Client: The target is a RelE/ParE family toxin from Turicimonas muris, possibly just one domain: MKYTVIVSEEALEDIQAVFHYISDKECLPATARRWVDSLETAVNALNYQPYRYPQYEIQIPGVSSLRKLVVGKYLVLYTVDDSKQLVSVFRVISSRRDIASLLDGELSESR

The starting nanobody, numbered sequentially like the target, is: EVQLVESGGGLVEAGGSLRLSCVASGLTISRYNMAWFRQVPGQEREFVSHIRWLGGGTYYADSVKGRFTISRDNAKNAMYLQMNELKPDDTAVYYCAAIPLRVYNRDDPDAYLFWGQGTQVTVSS

Modelled complex:
Amino acid sequence: MKYTVIVSEEALEDIQAVFHYISDKECLPATARRWVDSLETAVNALNYQPYRYPQYEIQIPGVSSLRKLVVGKYLVLYTVDDSKQLVSVFRVISSRRDIASLLDGELSESR
Amino acid sequence: EVQLVESGGGLVEAGGSLRLSCVASGLTISRYNMAWFRQVPGQEREFVSHIRWLGGGTYYADSVKGRFTISRDNAKNAMYLQMNELKPDDTAVYYCAAIPLRVYNRDDPDAYLFWGQGTQVTVSS
């Protein structure tokens, strides 16, 4: 079975932010390019057997069960919708951070 | 209207080189991920190469890796495919294509929105 793989606007921004953090802030442009290459390859490969990666342990109200894929020090969090044959990447976060912590920060910022 | 126009195909002996060009109009290529596909009559379109907007990442099918090089020139609104060490198995119609940034199906021709008309590459043994 072949799936369409779409990255959310928020996740696309996450990817850009990680790339620029590694490239510009850490001054490691070759490492940033390797990370983006690994990410793109891993996300593209979710078009086939997207259930092969484990579920993410944190439940988020209003969000379907998330799965996690590791790329370097980052997690790619995604959902699978079999009725639409669609993989949706929700966010890309540091593996040392959980999504609940990220969402709490976002709610604080919106105030 | 969007047009992608390929050029640079032709007949070449095995071991030779060709450079394909794809010039876009009605579309700014720097705002898309771009790719080359190829097709032999009676077969499905085959992924050849892809170039991303972020980080300049380039990706290749295993069958062409090390021999083909994709590049782009945003000022000319053009994309290129340098094909070296050509083999008879490289004989095909080559197409340039564009895909939205959020769609990550880089090697699936059904995911691409805009296509050129193709240019024939023929490699004689």

Where does it sit?

Consultant: Against a target strand, Thr4 to Val7, and helices bearing Leu12 to Phe19 and Arg33 to Asn47. The binder's CDR3 runs along the strand, while CDR2 faces the helices. Every structure and outcome here is a computed prediction, with no laboratory measurement behind it.

Client: The first candidate changes arginine 52 to aspartate and leucine 54 to proline, in CDR2. Is it predicted to retain less affinity?

Consultant: Yes, far less is predicted. In the starting design, Arg52 rests against target Glu40, and Leu54 against Ile15, Gln16 and Phe19. The candidate has no reliable placement. Charge repulsion or a proline-distorted loop could be responsible, so we keep the start as the working design.

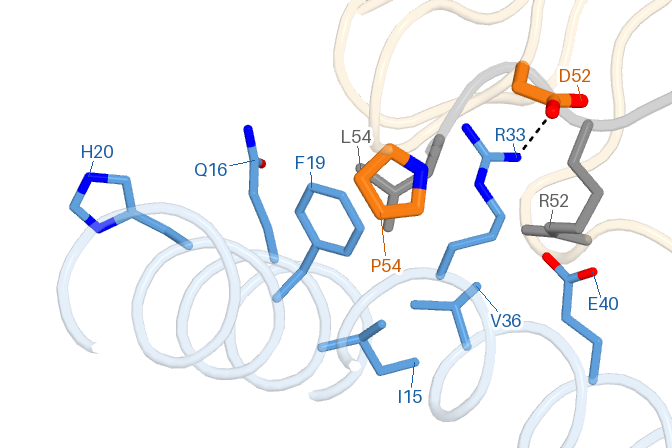
Arginine 52 to aspartate and leucine 54 to proline near target Phe19 and Glu40, with old side chains gray, new ones orange and target residues blue. Only one of the repeated predictions is pictured each time, with dashes for its possible hydrogen bonds; the text goes by what most predictions agree on, which may be fewer bonds.

Client: Is arginine 106 to lysine, in CDR3, likely to be harmful?

Consultant: Yes, likely very harmful. Arg106 forms a salt bridge with target Glu40 and hydrogen bonds with Thr41 and, through its backbone, Asn44. With lysine, no convincing complex emerges. The charge is unchanged, so arginine's reach and multiple hydrogen-bond donors may matter.

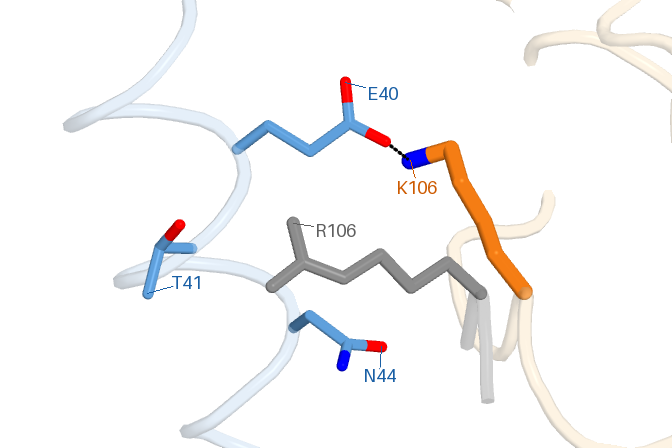
Arginine 106 to lysine beside target Glu40, Thr41 and Asn44.

Client: What is expected from valine 103 to methionine, also in CDR3?

Consultant: Binding is predicted to be much impaired. Valine only grazes target Val5 and Ile6, yet methionine leaves the placement uncertain. Those light contacts don't explain it, though branched valine may help keep the loop extended.

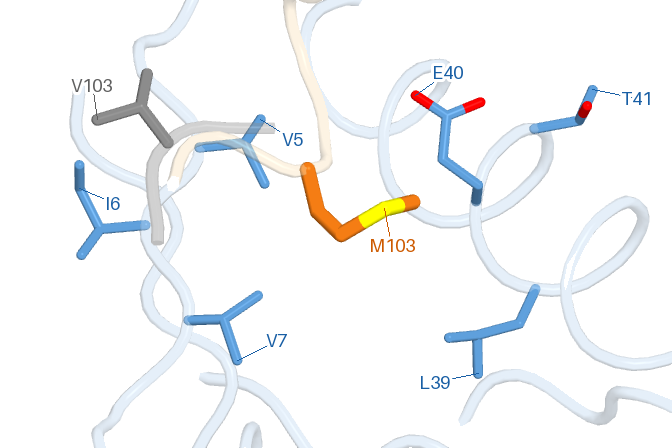
Valine 103 to methionine, overlaid on the earlier pose, near target Val5 and Ile6.

Client: Would arginine 52 to glycine with tyrosine 104 to valine make predicted binding weaker or stronger?

Consultant: Weaker, the model predicts. Val104 keeps CDR3's backbone hydrogen bond to target Val5 and packs against Val5, Val7, Val43 and now Asn44. Neither new residue reaches Glu40, however, and binder Arg106 loses its salt bridge there. Either substitution could carry the cost.

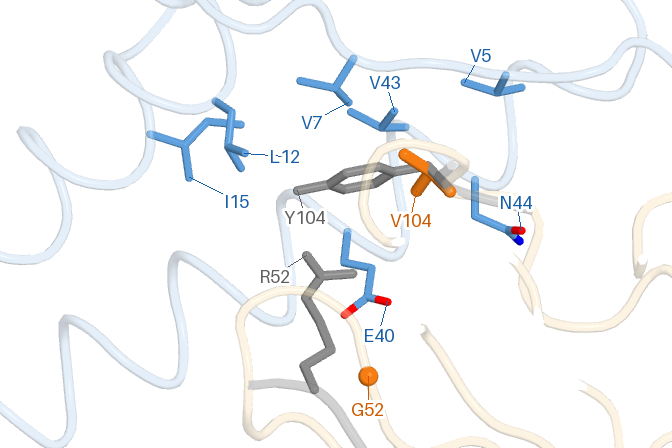
Arginine 52 to glycine and tyrosine 104 to valine near target Val5, Glu40 and Val43.

Client: Any benefit from arginine 31 to asparagine, in CDR1?

Consultant: Yes, a predicted benefit, and this becomes the working design. Neither residue makes lasting contact with the target. Elsewhere, binder Tyr59 gains a hydrogen bond to target Glu40 and binder Leu101 meets Leu12, while Arg106 loses its salt bridge. The cause is unclear.

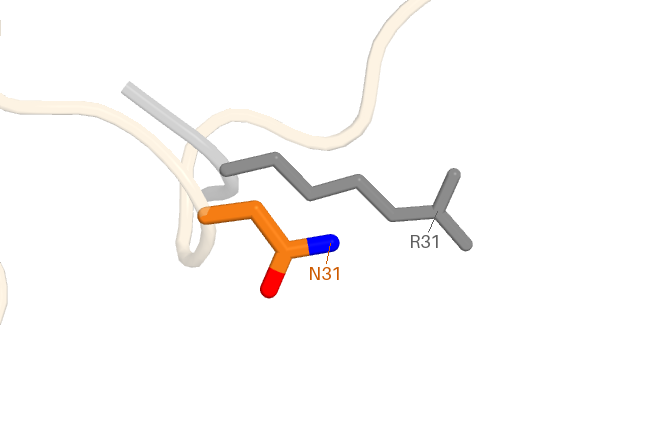
Arginine 31 to asparagine, with no target residue close enough to draw.

Client: Is leucine 54 to methionine with arginine 106 to tyrosine expected to retain less affinity than that?

Consultant: Yes, it is predicted to retain less. Tyr106 keeps the backbone bond to target Asn44 and packs against it, but Met54 gives up leucine's hold on Ile15, Gln16 and Phe19. Binder Trp53 and Leu101 also lose target contacts. Branched leucine may fit that largely hydrophobic patch better, although the two substitutions aren't separated.

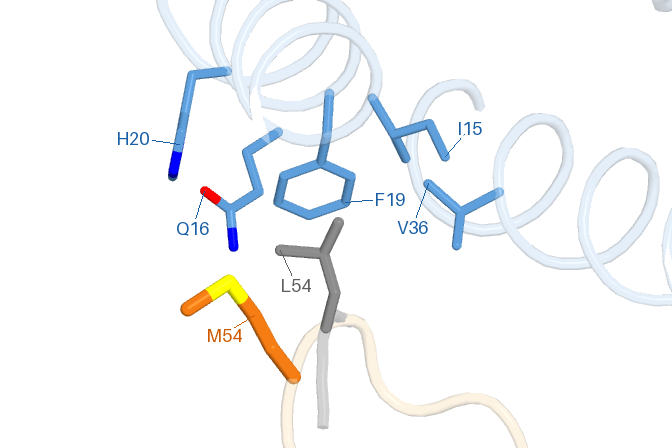
Leucine 54 to methionine near target Ile15, Gln16 and Phe19.

Client: Is arginine 52 to phenylalanine likely to be harmful?

Consultant: No, likely neutral. In the working design, Arg52 forms salt bridges with target Asp37 and Glu40. The ring gives these up but still packs against Val36 and Glu40, and binder Arg106 recovers its Glu40 bridge. The trade seems about even, and arginine stays.

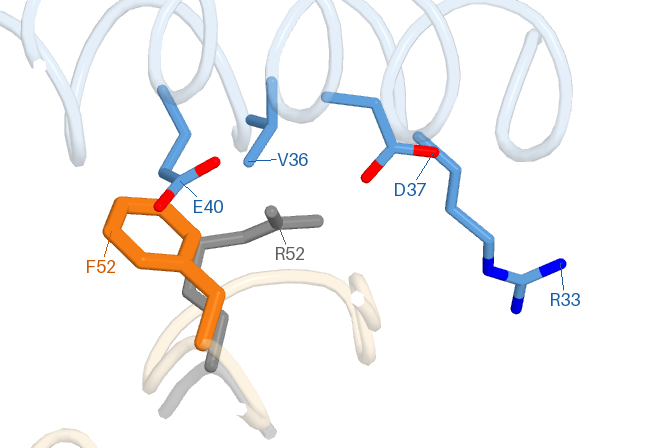
Arginine 52 to phenylalanine beside target Val36, Asp37 and Glu40.

Client: What is the expected outcome of glycine 57 to serine, in CDR2?

Consultant: Likely much impaired. Glycine just brushes target Asp37, and serine finds no stable partner. The binder also loses contacts with target Ile15, Ser8 and Val5, suggesting that this version of the loop accommodates serine poorly.

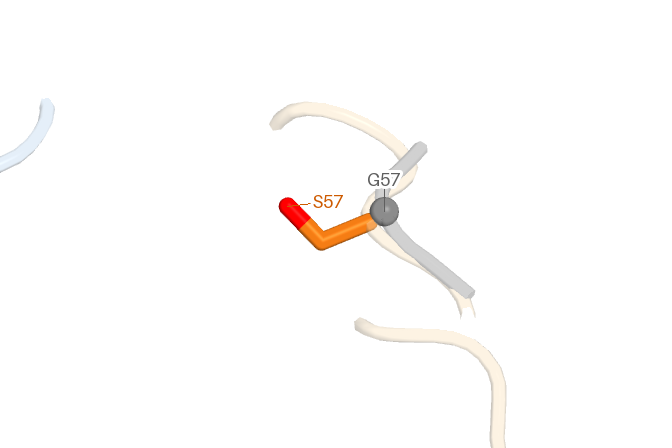
Glycine 57 to serine, with the old binder overlaid on the new pose and no target residue close enough to draw.

Client: Would tyrosine 104 to phenylalanine make predicted binding weaker or stronger?

Consultant: It is predicted to be stronger, so we carry the substitution forward. Phenylalanine keeps the backbone bond to target Val5 and the packing against Val5, Val7, Glu40 and Val43. Glu40 exchanges its hydrogen bond with binder Tyr59 for a salt bridge with Arg106. A ring without a hydroxyl plausibly suits this valine-rich pocket better.

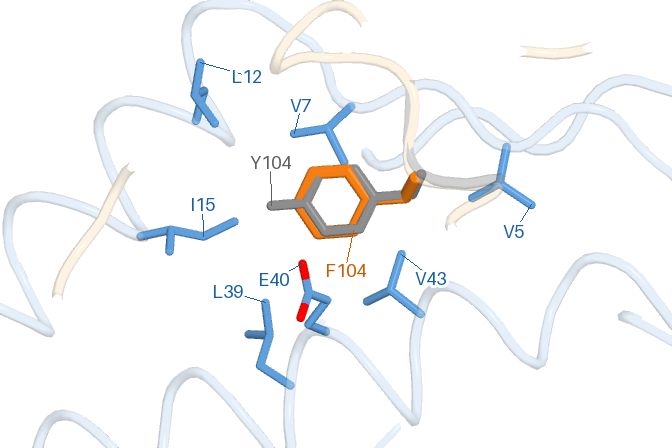
Tyrosine 104 to phenylalanine among target Val5, Val7, Glu40 and Val43.

Client: Any benefit from asparagine 105 to tyrosine, in CDR3?

Consultant: None. It's a large predicted liability. Asparagine hydrogen-bonds to the target backbone at Tyr3 and Val5, whereas tyrosine merely skims Asn44. Binder Phe104 loses its bond to Val5 too, as though the bulky ring disrupts the strand pairing.

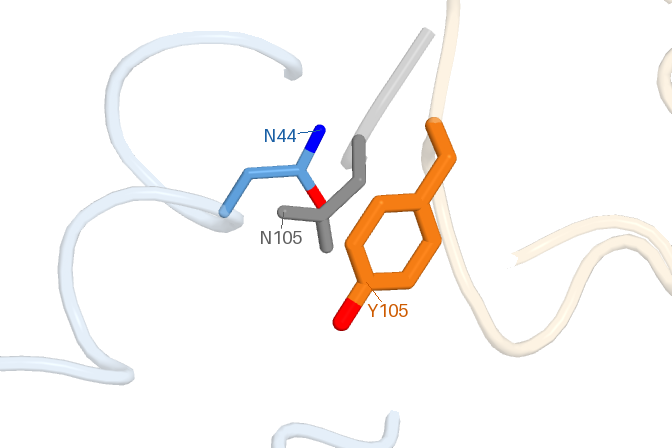
Asparagine 105 to tyrosine near target Asn44, with the old binder overlaid on the new pose.

Client: Is aspartate 107 to proline, further along CDR3, predicted to retain less affinity?

Consultant: Yes, much less is expected. Aspartate has only marginal contact with target Asn44, but proline leaves no dependable pose. Its rigid backbone may be incompatible with the loop's shape.

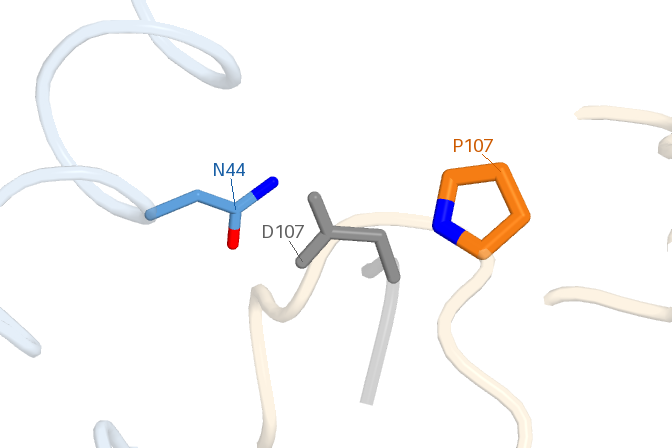
Aspartate 107 to proline near target Asn44.

Client: Is arginine 52 to phenylalanine together with glycine 57 to serine likely to be harmful?

Consultant: No, likely beneficial, and both enter the working design. Phe52 trades arginine's salt bridges for packing against target Val36 and Glu40. Where glycine hardly touched, Ser57 now hydrogen-bonds to Asp37 and Glu40, and binder His50 also bonds to Glu40. Removing arginine may free those acids for new partners. Neither substitution helped alone, though those candidates still had Tyr104, which may matter too.

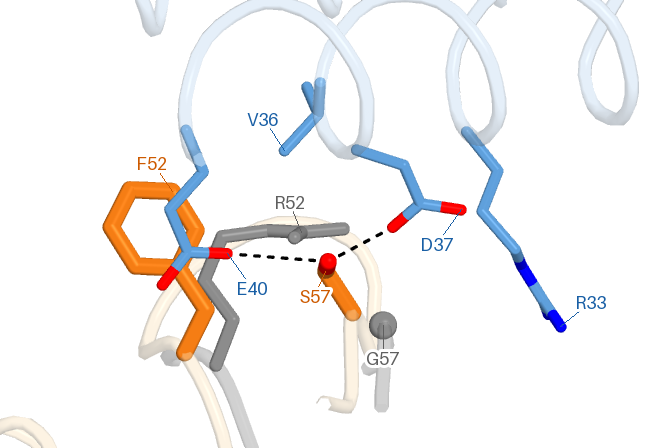
Arginine 52 to phenylalanine and glycine 57 to serine beside target Val36, Asp37 and Glu40.

Client: What should we expect from arginine 106 to serine?

Consultant: Predicted binding is far poorer. Arginine engages target Glu40, Thr41 and Asn44, and with serine no trustworthy complex forms in the model. Serine is short and uncharged, which fits the idea that this position needs arginine's long, multiply bonding side chain.

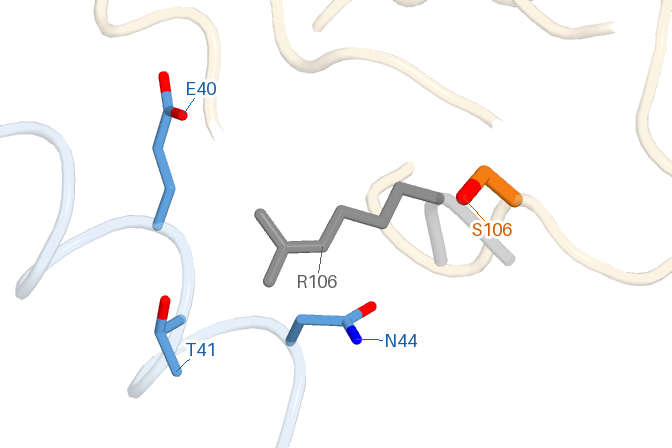
Arginine 106 to serine beside target Glu40, Thr41 and Asn44.

Client: Would asparagine 105 to histidine make predicted binding weaker or stronger?

Consultant: It is expected to be much weaker. Histidine keeps the hydrogen bond to target Val5 but loses asparagine's contacts with Tyr3, Thr4 and Asn44. Binder His50 and Ser57 also release Glu40. Even a polar ring seems a poor replacement for the compact amide.

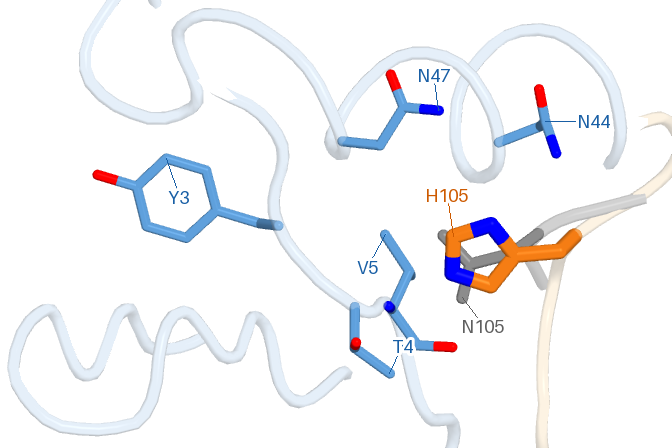
Asparagine 105 to histidine near target Tyr3, Thr4, Val5 and Asn44.

Client: Any benefit from phenylalanine 52 to valine?

Consultant: None. The predicted loss is large. Valine still touches target Glu40 but no longer reaches Val36, and binder Ser57 loses its Glu40 bond. Binder Tyr59 gains bonds to Asp37 and Thr41, evidently without compensating. Valine is probably too small here.

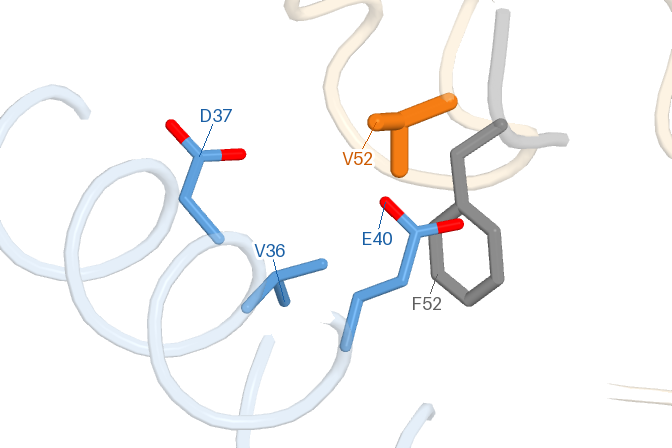
Phenylalanine 52 to valine beside target Val36, Asp37 and Glu40.

Client: Is arginine 102 to glutamine with phenylalanine 104 to isoleucine, both in CDR3, expected to retain less affinity?

Consultant: Yes, less is predicted. Both keep their backbone bonds to the target strand. But Gln102 lacks arginine's packing against Ile6, Val7, Glu9 and Leu12, and Ile104 no longer contacts Glu40. Strand pairing alone appears insufficient, though either substitution could account for the drop.

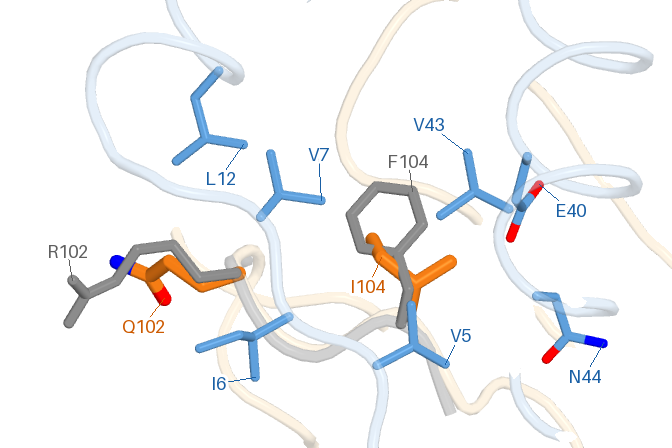
Arginine 102 to glutamine and phenylalanine 104 to isoleucine near target Val5, Val7, Leu12 and Glu40.

Client: Which design comes out best overall?

Consultant: The one carrying Asn31, Phe52, Ser57 and Phe104, with a confidently modelled interface and far better predicted binding than the start: EVQLVESGGGLVEAGGSLRLSCVASGLTISNYNMAWFRQVPGQEREFVSHIFWLGGSTYYADSVKGRFTISRDNAKNAMYLQMNELKPDDTAVYYCAAIPLRVFNRDDPDAYLFWGQGTQVTVSS

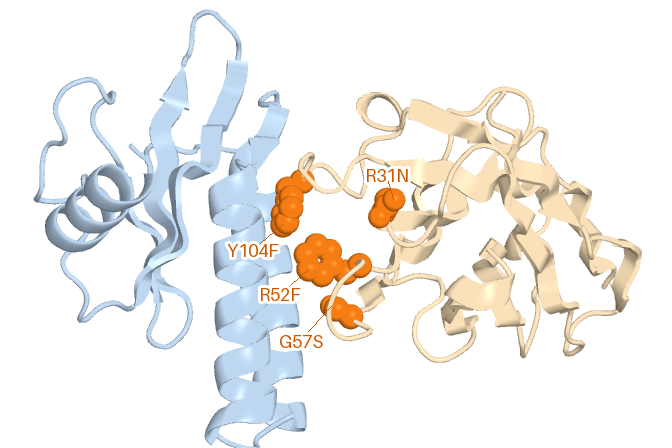
The final complex, with the target pale blue, the binder pale orange and side chains that differ from the start as orange spheres.

Client: So what does this target want from a binder?

Consultant: The predictions favor a CDR3 that pairs with the target strand and packs closely around it. That means Arg102 against Val7 and Leu12, valine at 103, phenylalanine at 104 among the target's valines, and asparagine at 105 bonding to the target backbone. Arginine at 106 engages Glu40, Thr41 and Asn44.

In CDR2, they favor Phe52 against target Val36 together with Ser57 bonding to Asp37 and Glu40, supported by His50. Leu54 covers Ile15 and Phe19, although it is never changed alone. Asn31 is favored for reasons the contacts don't reveal.

They disfavor methionine at 103, rings at 105, lysine or serine at 106, proline at 107, valine at 52, and Ser57 alongside Arg52. Conserving charge or polarity is no guarantee here, and a substitution's value can depend on its neighbors.